Interviewer: A tryptophan on one of the target's strands meets the very end of the binder. The target is a DUF427 domain-containing protein from Actinomycetes, possibly just one domain, and the binder is a helical minibinder of 87 residues.

The target sequence is: MKTRGHDIEVTAASDQVVVRVKDSVVAISSRPLVLTETGCPPRYYLPPDDVKMDLLRSSTTTSHCPFKGDAVYWSVDTGDDLAEDVVWSYPEPFERVEQIAGRLAFWAEKPGVTLEVNGQGA

The starting design is: SMFEELFQHYNPSLEYIKTFLQSMRARGKIDISLEDIKKLIDEIEEAMETYEDAPIEFFKEALRKLLNKYGLDFDDFVKTLYKNFMH

Structure prediction before any mutation:
């Protein structure tokens, strides 16, 4: 049976999110926005100030979500490895999710990327 | 694979897929009418029902044929839908 609607909720949280690529910490934040979306894994949108931006390399990859807008991507360079397109952001999201504008989210399902919430894998 | 994650694990709603196609059309990325999007969505739903209990490859091939019928490339559709759905 298919789901009739597509729901999106954005909730401010104070959980600590730690993102690693291989053994390198790329982000630590205690002020994530948690985005939940029908059928999707939850996503943690972190302020750029809580991300080690000097490890990020701009990508030409883009995508378009019909509910959130246009996403831009970064790869993470840990010196030994390049994790391609594992970070995204919506710089100008649609009104329903305007809160996530400019925040960074991580593709935790990719090999080598780990995301922990309060010390627990997510 | 991206196809298996979408259609075996996550299973996006038909509303999501329809809105995705409408958005791609509006942005000039695909050349398909609104009427044909509606027909395609109905046919995808029928294929999901027909192959509900079958190995996923049967639905995969049915979806490929349906997309091709409307001039849409299967690999581009899956890749773009997956990226949009996951992010």

How should we read the results?

Designer: However plausible they seem, the structures and binding effects are all computed, not measured.

Interviewer: What does the first step, S23D in helix 2, do?

Designer: Predicted affinity stays about level. Aspartate keeps serine's hydrogen bond to the target's His64 and adds packing against His64 and Pro66, without evident benefit. The binder keeps Ser23.

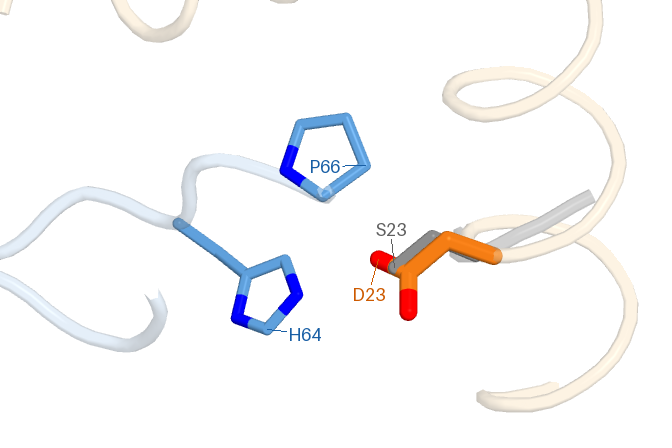
S23D, with the old side chain gray, the new one orange, and the target's His64 and Pro66 blue. Only one of the repeated predictions is pictured each time, with dashes for its possible hydrogen bonds; the discussion ignores those that don't recur across predictions.

Interviewer: And F85I, in helix 5?

Designer: It is expected to help. Phenylalanine lies against the target's Gly39 and Cys40, isoleucine against Cys40 alone. Elsewhere, the binder's Asp42 gains a salt bridge to target Arg4 and its Met86 reaches target Glu109, while its Tyr16, Lys83 and Asn84 lose some packing. The smaller side chain may let the binder settle differently. This becomes the working design.

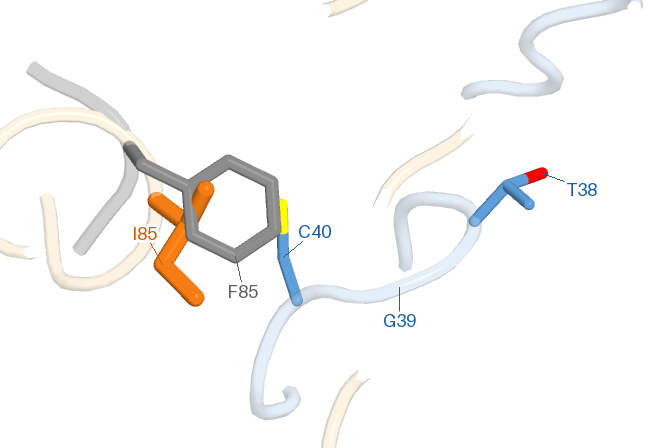
F85I beside the target's Thr38, Gly39 and Cys40.

Interviewer: What about H87R, at the binder's C-terminus?

Designer: The calculation is essentially indifferent. Like histidine, arginine hydrogen-bonds to the target's Tyr73 and rests on Tyr73, Trp88 and Trp107. Its backbone still bonds to target Tyr90 but trades Tyr45 and Trp88 for Lys68. The mutation is not kept.

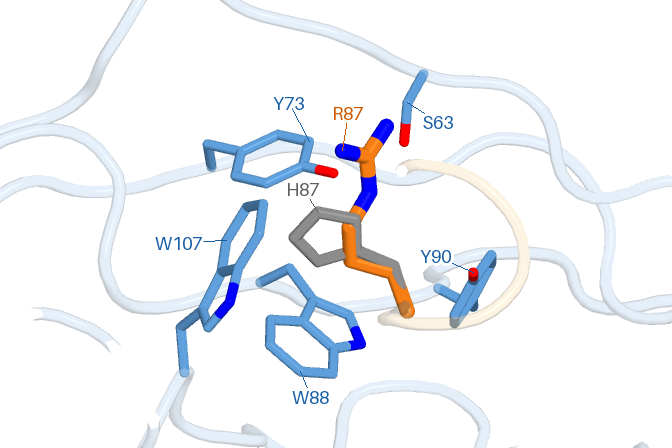
H87R among the target's Tyr73, Trp88, Tyr90 and Trp107.

Interviewer: How does M48R, in helix 3, fare?

Designer: Predicted affinity increases. Methionine has no lasting contact with the target, whereas arginine hydrogen-bonds to the backbone of the target's Met1 and Lys2. Those bonds apparently outweigh placing a positive charge near target Arg4, which also loses its salt bridge to binder Asp42. Arg48 joins the working design.

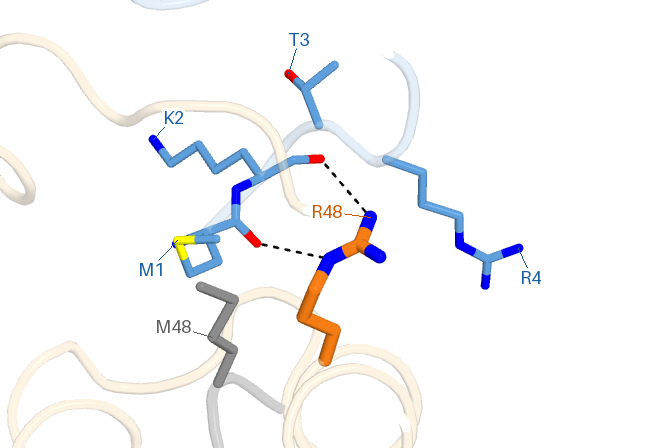
M48R near the target's Met1 through Arg4, with the old binder laid onto the new pose.

Interviewer: What happens with H87S, back at the terminus?

Designer: It is favored by the calculation and carried forward. Serine retains the bonds from its backbone to the target's Tyr45, Trp88 and Tyr90, and the hydrogen bond to Tyr73, but packs only against Trp88. That suggests hydrogen bonding matters more than bulk here, and a small residue may fit more easily.

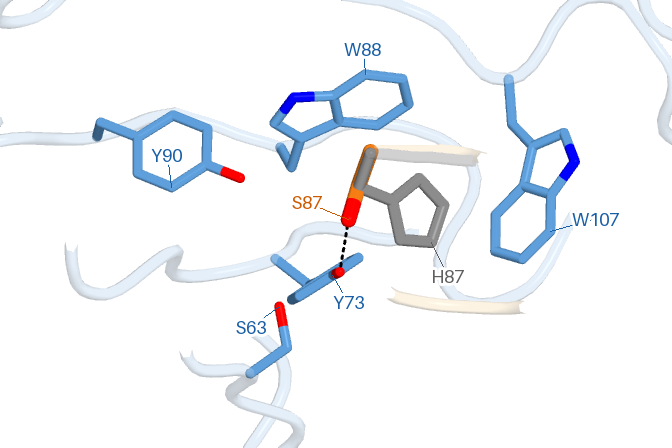
H87S with the target's Tyr73, Trp88, Tyr90 and Trp107.

Interviewer: And F20H, in helix 2?

Designer: That is expected to hurt, so Phe20 stays. Histidine sits against the target's Pro66, which phenylalanine only grazes, but the binder's Ser13, Leu14 and Glu15 lose contacts with target Thr38 and Arg4. A more polar ring may disturb how helix 2 is seated.

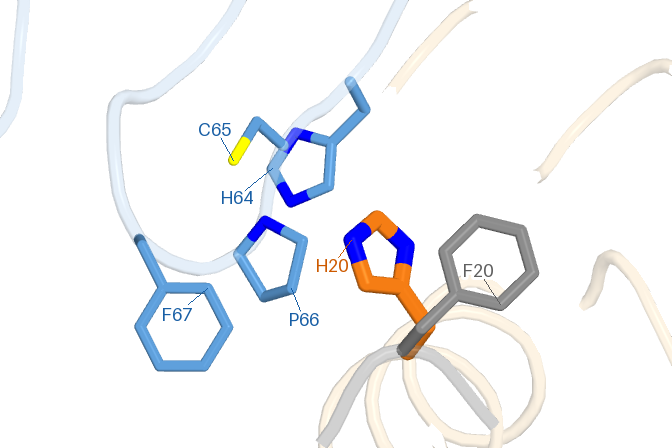
F20H alongside the target's His64 through Phe67.

Interviewer: What does M86F do in helix 5?

Designer: It is predicted to destabilize the complex severely. Methionine fits against the target's Pro41, Trp107 and Glu109, with its backbone bonded to Arg43. Phenylalanine yields no reliable bound arrangement, so its contacts are unknown. Perhaps a rigid ring cannot fit where a flexible chain does. Met86 remains.

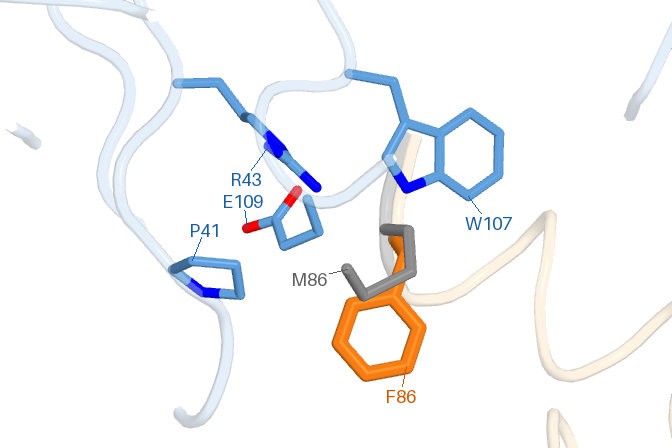
M86F with the target's Pro41, Arg43, Trp107 and Glu109.

Interviewer: How about S13Q, in the loop before helix 2?

Designer: Predicted affinity decreases. Serine touches the target's His6 and Thr38 and hydrogen-bonds to His6, while glutamine keeps only Thr38. The binder's Tyr10 gains contact with target Cys40, but its Leu14 and Glu15 lose their hold on target Arg4 and Gly5. The longer side chain probably crowds this junction, and it is dropped.

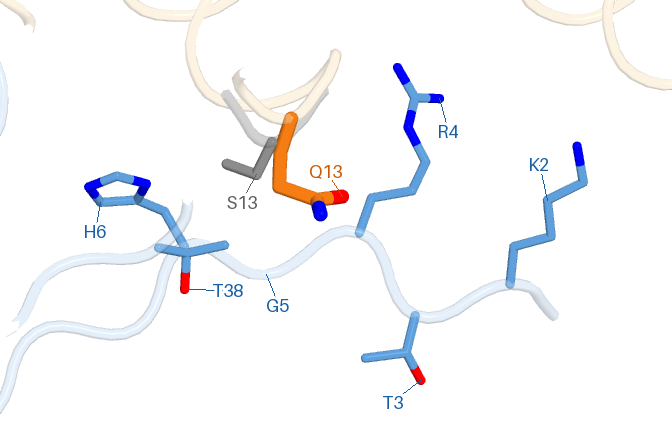
S13Q near the target's Lys2 through His6 and Thr38.

Interviewer: And K83L, in helix 5?

Designer: The calculation disfavors it, and Lys83 is retained. Both side chains lie against the target's Ser63, Tyr73 and Trp107, so local contacts don't explain the result. The cost may arise farther away, where the binder's Ser13 and Leu14 lose interactions with target His6, Thr38 and Arg4.

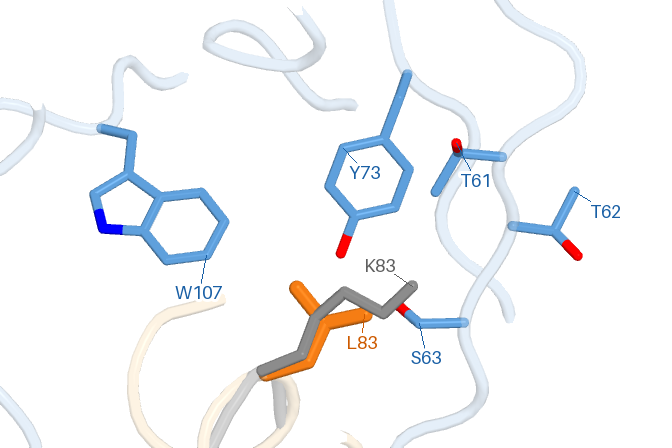
K83L beside the target's Ser63, Tyr73 and Trp107.

Interviewer: What comes of Y10N, in helix 1?

Designer: There is little predicted change. Tyrosine rests on the target's Pro41, while asparagine merely brushes Gly39 through Pro41. In possible compensation, the binder's Asn11 bonds to the target backbone at Lys2 and Gly39, and binder Phe59 meets target Met1. The working design keeps Tyr10.

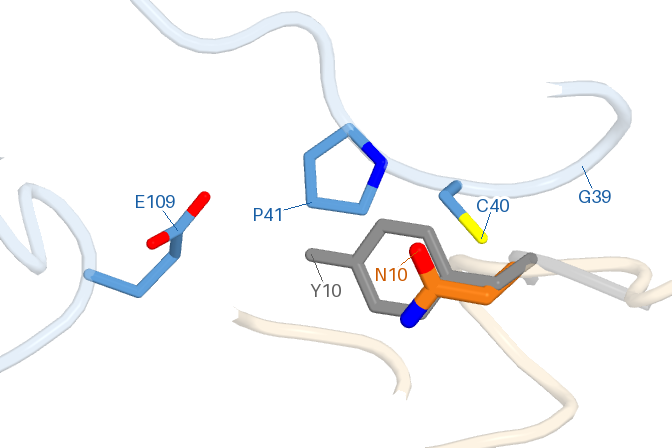
Y10N with the target's Gly39, Cys40, Pro41 and Glu109.

Interviewer: And the mutation N84D, in helix 5?

Designer: Predicted affinity falls sharply. Asparagine hydrogen-bonds to the backbone of the target's His64, but aspartate hardly reaches His64, Cys65 or Pro66. An amide can donate a hydrogen bond to a backbone carbonyl and a carboxylate cannot, which may account for the loss. Asn84 stays.

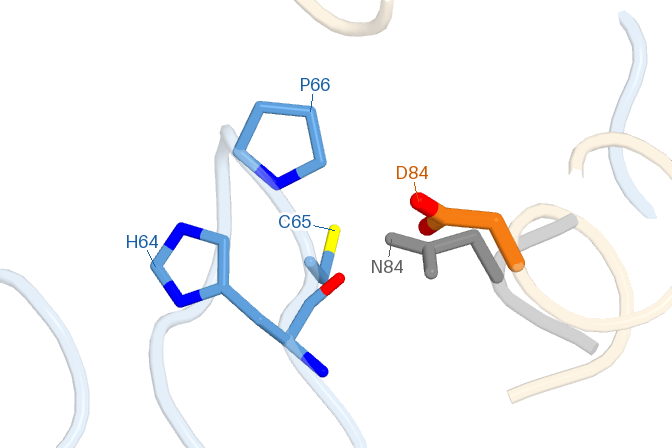
N84D next to the target's His64, Cys65 and Pro66.

Interviewer: What about N84H at the same position?

Designer: It too is expected to hurt badly and is set aside. Histidine preserves the bond to the target's His64 backbone, yet the binder's Ser13, Leu14 and Glu15 lose contacts with target Thr38 and Arg4. So that bond alone seems insufficient, and asparagine's size and shape probably matter too.

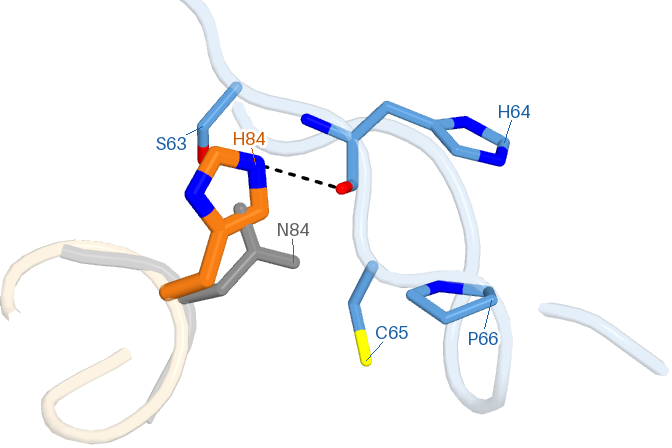
N84H alongside the target's Ser63 through Pro66.

Interviewer: How does L14V, early in helix 2, turn out?

Designer: It is disfavored by the calculation. Leucine leans on the target's Arg4, while valine, presumably too short, finds no stable partner. Binder Ser13 also loses its bond to target His6 and its contact with Thr38, and binder Glu15 loses its backbone pairing with Arg4. Leu14 is kept.

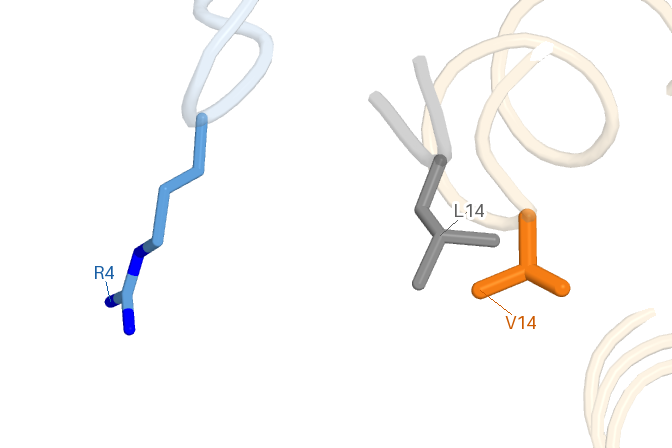
L14V beside the target's Arg4.

Interviewer: And S13T, in the adjoining loop?

Designer: Predicted affinity decreases steeply, so serine remains. Threonine contacts the target's Arg4 in place of His6 and Thr38, and the binder's Leu14 and Glu15 give up contacts with target Arg4 and Gly5. The hydroxyl is still there, but the added methyl may keep it from lining up with His6.

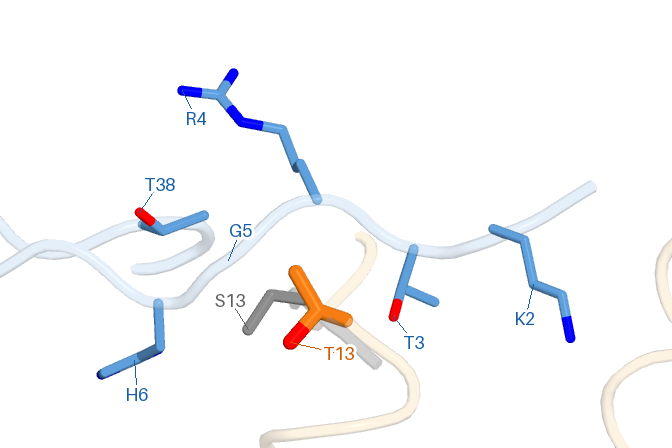
S13T near the target's Lys2 through His6 and Thr38.

Interviewer: What does T19A do in helix 2?

Designer: It is predicted to stabilize the complex, and it enters the working design. Alanine sits against the target's Pro66 and Phe67, as threonine does. Meanwhile, binder Asn11 bonds to the backbone of target Lys2, binder Leu14 pairs backbones with target Arg4, and binder Glu15 reaches Phe67. A smaller, helix-friendly residue may let the helix lie closer.

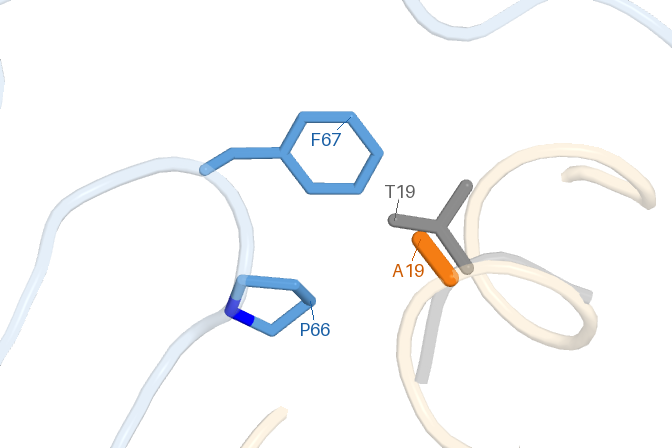
T19A facing the target's Pro66 and Phe67.

Interviewer: With Ala19 in place, how does S13T fare?

Designer: This step is still expected to hurt, though less severely. Threonine touches the target's Arg4 and Thr38 but again misses His6. The binder gains contacts with target Thr3 and Arg4 and loses others with Met1 and Lys2. Both replacements tried here forfeit the His6 bond, a likely reason that serine stays.

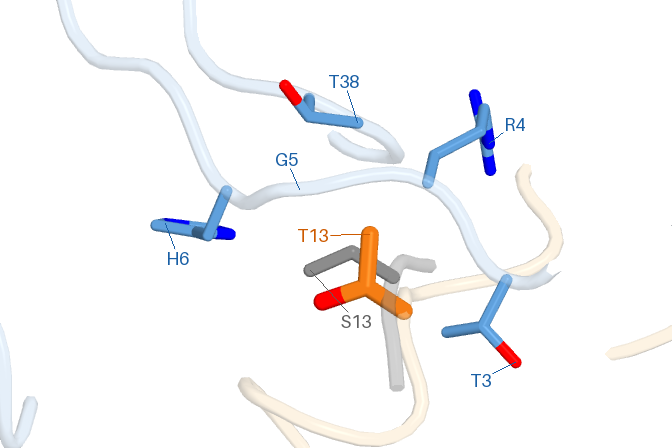
S13T with the target's Thr3 through His6 and Thr38.

Interviewer: Which design ranks best overall?

Designer: The one combining F85I, M48R, H87S and T19A, whose predicted binding is far better than the start's.

Its sequence is: SMFEELFQHYNPSLEYIKAFLQSMRARGKIDISLEDIKKLIDEIEEARETYEDAPIEFFKEALRKLLNKYGLDFDDFVKTLYKNIMS

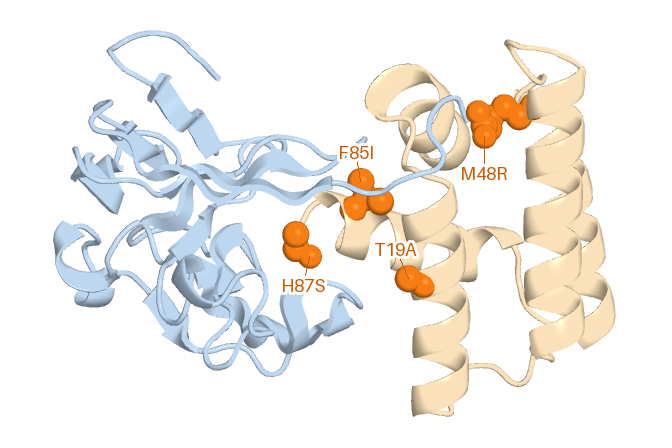
The final complex, with the target pale blue, the binder pale orange and the side chains that differ from the start as orange spheres.

Interviewer: So what does this target want from a binder?

Designer: The predictions favor a close fit along the target's N-terminal segment. On the binder, that means serine at 13 to bond with target His6, leucine at 14 to reach target Arg4, and backbone pairing through 14 and 15. Alanine is preferred at 19, against target Pro66 and Phe67, and phenylalanine over histidine at 20. Arginine is favored at 48, although its hydrogen bonds to the target's backbone do not persist in the final model.

At the binder's other end, they favor lysine at 83, isoleucine at 85 against target Cys40, and flexible methionine at 86 against target Pro41 and Trp107. Asparagine is strongly preferred at 84, though its bond to target His64 is also absent from the final model. Position 87 does best as a small serine, hydrogen-bonded among the target's Tyr45, Tyr73, Trp88 and Tyr90.

The predictions argue most against phenylalanine at 86, aspartate or histidine at 84, and anything bulkier than serine at 13. They also caution against mutations, even distant ones, that loosen binder residues 13 to 15 from the target.